Client: The target is a bacterial PemK/MazF family toxin from a type II toxin-antitoxin system.

Target sequence: MTNYNPGDIVLAPFPFSDLKTKKLRPVLVLANIVFDKKRRLYPVAMVTSQIDSGFIEGDTLLEDWEKSGLLYPSKVRLGKLVTIEHEIIVKKIGTLSSNDSINISRSLKKIFQSWL

Starting antibody Fv, numbered sequentially along each chain: VH: EVQLVESGGGLVQPGGSLRLSCAASGFTFRNYWMSWVRQAPGKGLEWVANIGGSGSYTYYLDSLKGRFTISRDNAKNSLYLQMNSLRAEDTAVYYCARDHDDYEEEKPPWGQGTLVTVSS VL: DIQMTQSPSSLSASVGDRVTITCRASQGNSRGPAWYQQKPGKAPKLLLYATSYLQSGVPSRFSGSGSGTDFTLTISSLQPEDFATYYCQQIYSGQITFGQGTKVEIK

Consultant: All structures and effects on binding discussed here are computed, not measured.

Client: The first round tries light-chain Arg31Ile and Tyr53Leu. The arginine rests against target Leu11 and Leu71, the tyrosine against Lys22 and Leu24. What happens?

Consultant: The pair is predicted to be tolerated, and the starting design remains the baseline. Ile31 meets target Leu71 and Ile93, while Leu53 keeps Leu24, suggesting an even exchange of hydrophobic contacts.

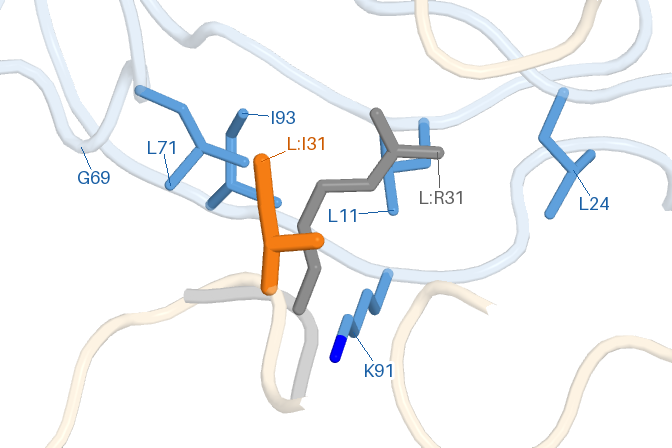
Light-chain Arg31Ile, old side chain gray and new orange, with target Leu11, Leu71 and Ile93 in blue. The close-ups each come from a single predicted structure, whose polar contacts are dashed; the discussion ignores those that don't recur across predictions.

Client: What about heavy-chain Asn31Ser and Glu104Asp? Asn31's backbone hydrogen-bonds to target Gln50, and Glu104 forms a salt bridge with target Arg25.

Consultant: Predicted binding is about the same, so the baseline stands. Serine preserves the backbone bond. The shorter aspartate loses the bridge, which appears dispensable.

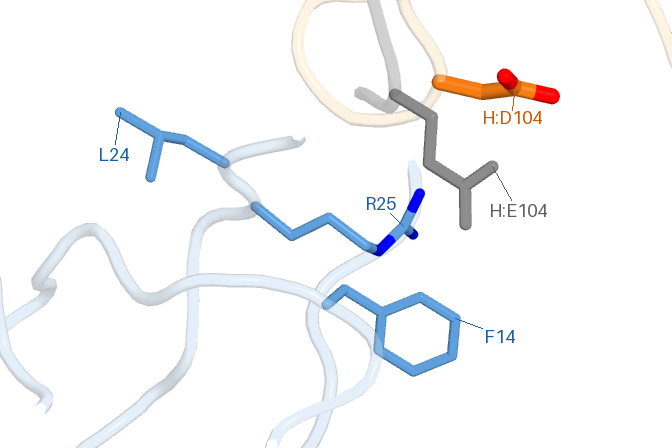
Heavy-chain Glu104Asp with target Phe14, Leu24 and Arg25.

Client: And heavy-chain Gly53Asp with Asp101Thr? Gly53 only grazes target Asp52, as Asp101 does Ser49 and Gln50.

Consultant: Together they are predicted to improve binding, and both join the baseline. Asp53 lies against target Gln50 and hydrogen-bonds to target Ser53, while Thr101 makes little contact. The added polar contacts may explain the gain, but neither swap is tested alone.

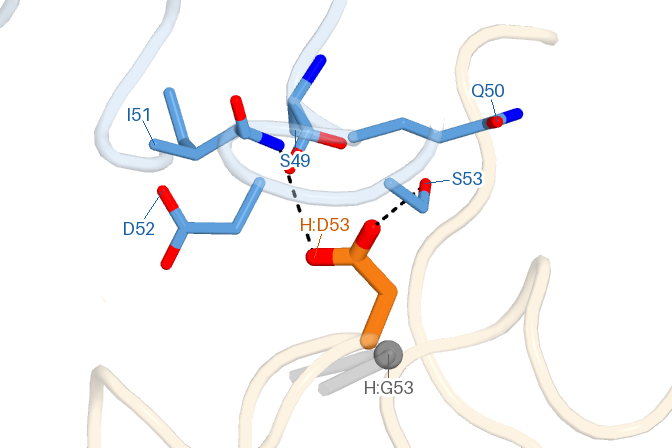
Heavy-chain Gly53Asp beside the target loop from Ser49 to Ser53.

Client: Heavy-chain Asp99 hydrogen-bonds to target Tyr72. How does Asp99Ile fare?

Consultant: It is predicted to be advantageous and is carried forward. Isoleucine makes no lasting target contact, but heavy-chain Asn50 now bonds to Tyr72. Perhaps a neutral partner satisfies the tyrosine without the cost of burying a charge.

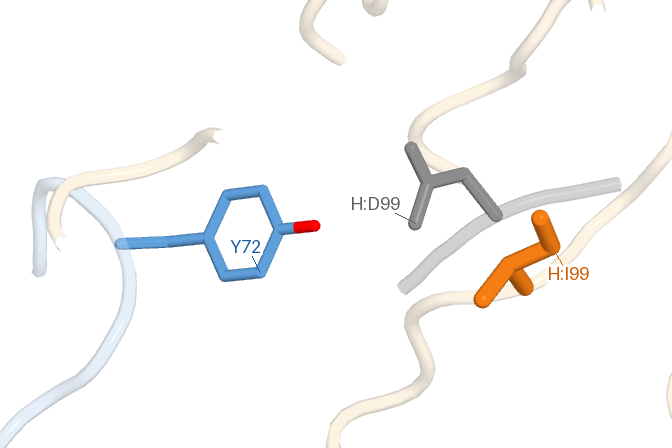
Heavy-chain Asp99Ile with target Tyr72.

Client: Next come heavy-chain Tyr103Val and light-chain Ile96Leu. In this baseline, Tyr103 bonds to the backbone of target Pro15 and contacts Phe16, Lys23 and Arg25. Ile96 just brushes target Tyr72.

Consultant: This design is predicted to bind more weakly and is dropped. Val103 has no stable target contact, Leu96 still only brushes Tyr72, and heavy-chain Asn50 loses its bond there. Valine may be too short, though the leucine could share the blame.

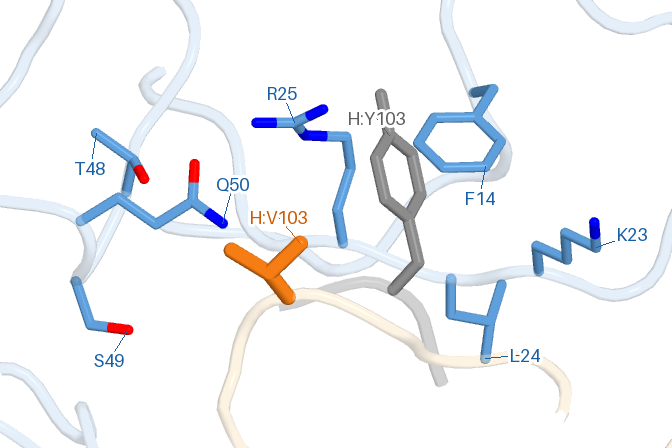
Heavy-chain Tyr103Val with target Phe14, Lys23, Arg25 and Gln50.

Client: What of light-chain Asn29Met and Ile91Met? Both original residues touch target Leu71, and Ile91 also meets Tyr72.

Consultant: The swaps are predicted to be harmful, so neither stays. Met91 retains both neighbours, whereas Met29 loses Leu71. That loss, or the cost of ordering two flexible side chains, could be responsible.

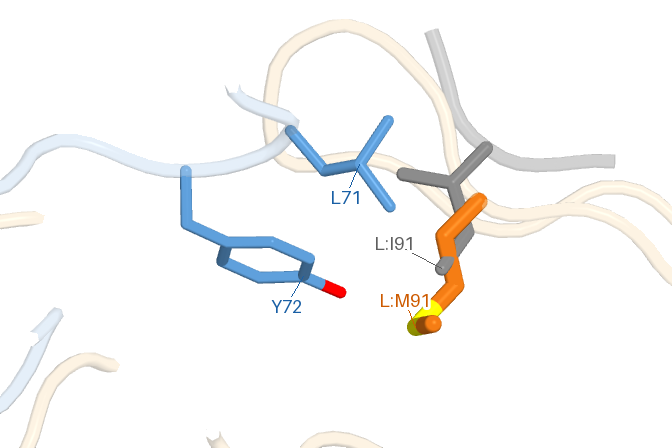
Light-chain Ile91Met with target Leu71 and Tyr72.

Client: Light-chain Ser30 hydrogen-bonds to the backbone of target Gly69, bonds through its own backbone to Lys91, and touches Ile93. What does Ser30Ile do?

Consultant: It is predicted to impair binding, and serine stays. Isoleucine keeps the Lys91 and Ile93 contacts but has no hydroxyl for Gly69, and light-chain Asn29 loses target Leu71. A small polar residue seems to suit this spot.

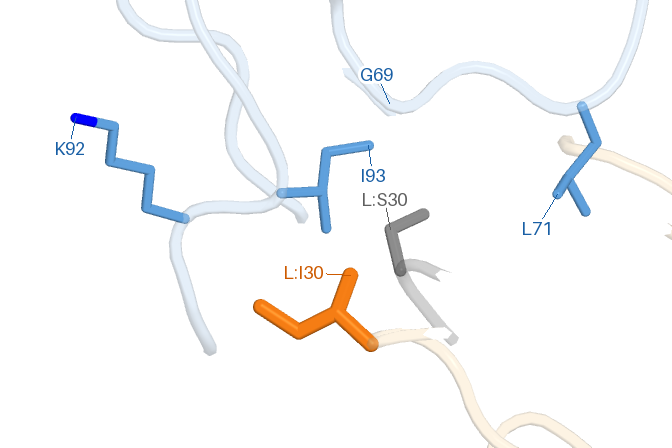
Light-chain Ser30Ile with target Gly69, Leu71 and Ile93.

Client: Suppose that serine changes through light-chain Ser30Met, alongside heavy-chain His100Phe. The histidine hydrogen-bonds to target Ser49 and leans on Tyr72.

Consultant: The combination is predicted to be damaging and is set aside. Phe100 loses both contacts, Met30 lacks the Gly69 bond, and light-chain Gly94 loses its backbone bond to target Leu71. Replacing hydrogen-bonding groups with nonpolar ones probably hurts, although each swap's share is unknown.

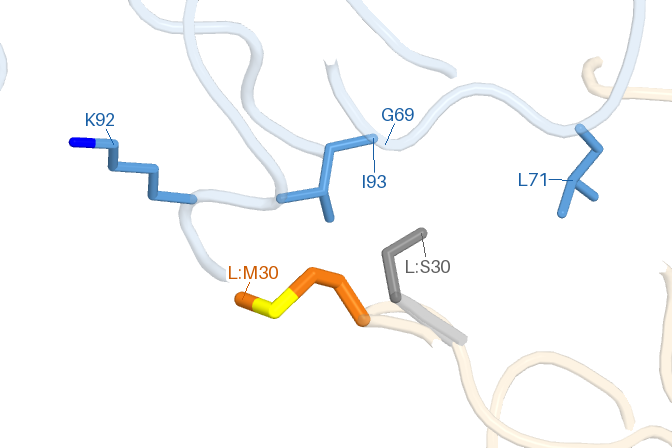
Light-chain Ser30Met with target Gly69, Leu71 and Ile93.

Client: How about heavy-chain Gly52Ser and Ser54Gly? Gly52 has no consistent target contact, while Ser54 touches and hydrogen-bonds to target Asp52.

Consultant: This version is predicted to bind more tightly and becomes the baseline. Target Asp52 now bonds with heavy-chain Ser52 and the Gly54 backbone, and its own backbone bonds with heavy-chain Asp53. Serine adds a donor and glycine may help the loop curl around the carboxylate, but the credit belongs to the pair.

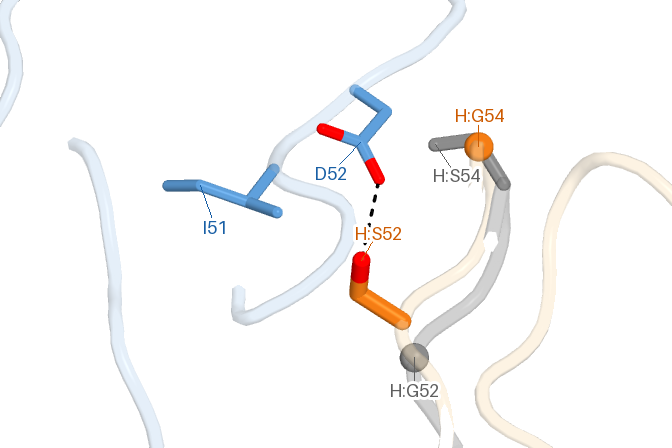
Heavy-chain Gly52Ser and Ser54Gly with target Ile51 and Asp52.

Client: The next round pairs heavy-chain Trp33Tyr with light-chain Arg31Glu. Trp33 contacts target Ser49, Tyr72 and Pro73, and bonds to the Ser49 backbone. Arg31 still touches target Leu11 and Leu71.

Consultant: Weaker binding is predicted, so the baseline holds. Tyr33 loses the hydrogen bond and Pro73, while Glu31 keeps both leucines. The missing indole is a plausible cause, though a carboxylate beside leucines may also cost something.

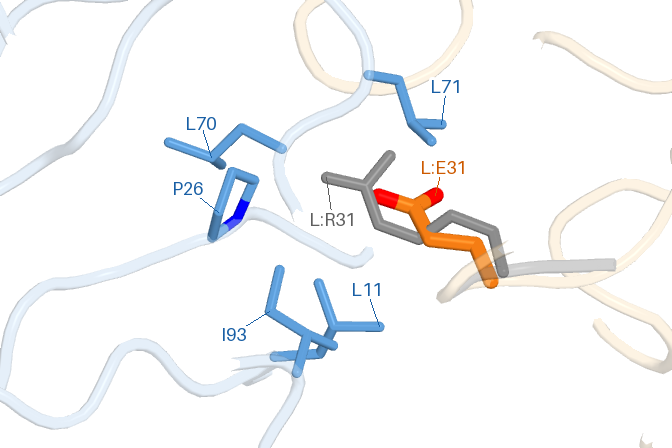
Light-chain Arg31Glu with target Leu11, Pro26 and Leu71.

Client: And heavy-chain Ser52Leu with light-chain Ser93Lys? These serines hydrogen-bond to target Asp52 and Glu66, respectively.

Consultant: They are predicted to impair binding severely, and both are discarded. Leu52 touches target Ile51 instead, and Lys93 lies against Glu66 without forming a salt bridge. Depriving two carboxylates of hydroxyl partners likely outweighs that packing.

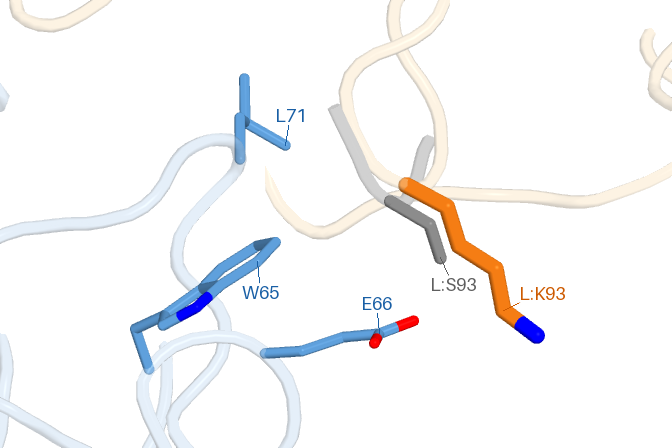
Light-chain Ser93Lys with target Trp65, Glu66 and Leu71.

Client: What follows from heavy-chain Arg30Ser and Glu104Thr? Arg30's backbone bonds to target Ser53, and Glu104 now only skims target Lys23 and Arg25.

Consultant: They are predicted to be harmless, without displacing the baseline. Ser30 scarcely reaches Ser53, and Thr104 has no regular partner. Both original side chains seem peripheral.

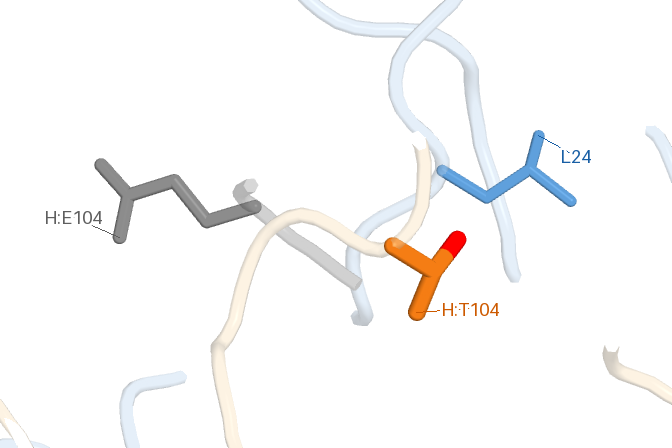
Heavy-chain Glu104Thr near target Leu24, with the old binder overlaid on the new pose.

Client: What about light-chain Arg31Trp alone, where arginine meets target Leu11 and Leu71?

Consultant: Predicted binding hardly moves, so arginine stays. Tryptophan keeps both leucines, adds target Pro26 and Ile93, and bonds to the Gly69 backbone. Light-chain Ser30 switches its bond from Gly69 to Ile93. The contacts don't clearly explain why the extra packing brings no gain.

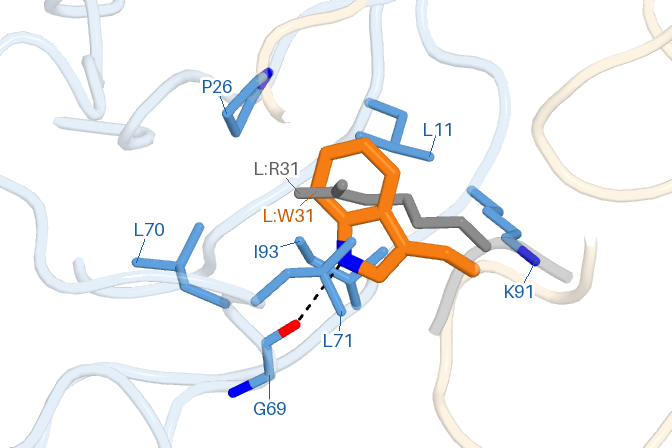
Light-chain Arg31Trp with target Leu11, Pro26, Gly69, Leu71 and Ile93.

Client: And heavy-chain Tyr103Leu with Glu106Asp? Tyr103 now rests only on target Arg25, and Glu106 grazes target Lys23.

Consultant: The pair is predicted to be tolerated but is not adopted. Leu103 contacts target Gln50 instead, and Asp106 remains marginal. An aromatic ring at 103 appears unnecessary in this baseline.

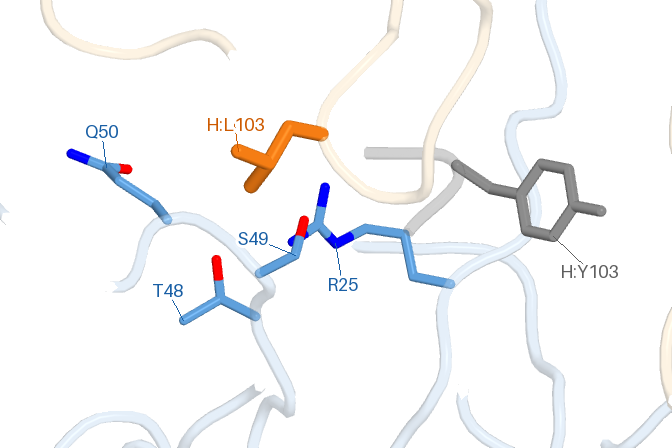
Heavy-chain Tyr103Leu near target Arg25 and Gln50, with the old binder overlaid on the new pose.

Client: Which design comes out best overall?

Consultant: The one carrying heavy-chain Gly52Ser, Gly53Asp, Ser54Gly, Asp99Ile and Asp101Thr, which is predicted to bind far more tightly than the start.

Its sequence: VH: EVQLVESGGGLVQPGGSLRLSCAASGFTFRNYWMSWVRQAPGKGLEWVANISDGGSYTYYLDSLKGRFTISRDNAKNSLYLQMNSLRAEDTAVYYCARIHTDYEEEKPPWGQGTLVTVSS VL: DIQMTQSPSSLSASVGDRVTITCRASQGNSRGPAWYQQKPGKAPKLLLYATSYLQSGVPSRFSGSGSGTDFTLTISSLQPEDFATYYCQQIYSGQITFGQGTKVEIK

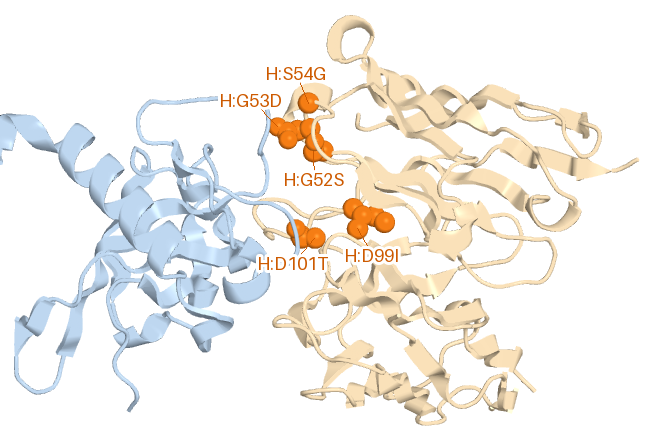
The final complex, with the target pale blue, the binder pale orange and the changed side chains as orange spheres.

Client: So what does this target want from a binder?

Consultant: The predictions favor a compact hydrogen-bonding loop, heavy-chain Ser52, Asp53 and Gly54, against target Gln50 to Ser53. Around target Tyr72 and Ser49, they favor isoleucine over aspartate at heavy-chain 99, and retaining heavy-chain Trp33 and His100, whose rings can hydrogen-bond. They also favor small hydroxyl side chains at light-chain 30 and 93, facing target Gly69 and Glu66, with light-chain Asn29 and Ile91 against target Leu71. Of these preferences, only heavy-chain 99 and light-chain 30 rest on single swaps.

Light-chain 31 accepts hydrophobic replacements, and heavy-chain 104 needs no salt bridge. The predictions suggest caution with valine at heavy-chain 103 or glutamate at light-chain 31, and above all avoiding bulky replacements for the hydrogen-bonding serines.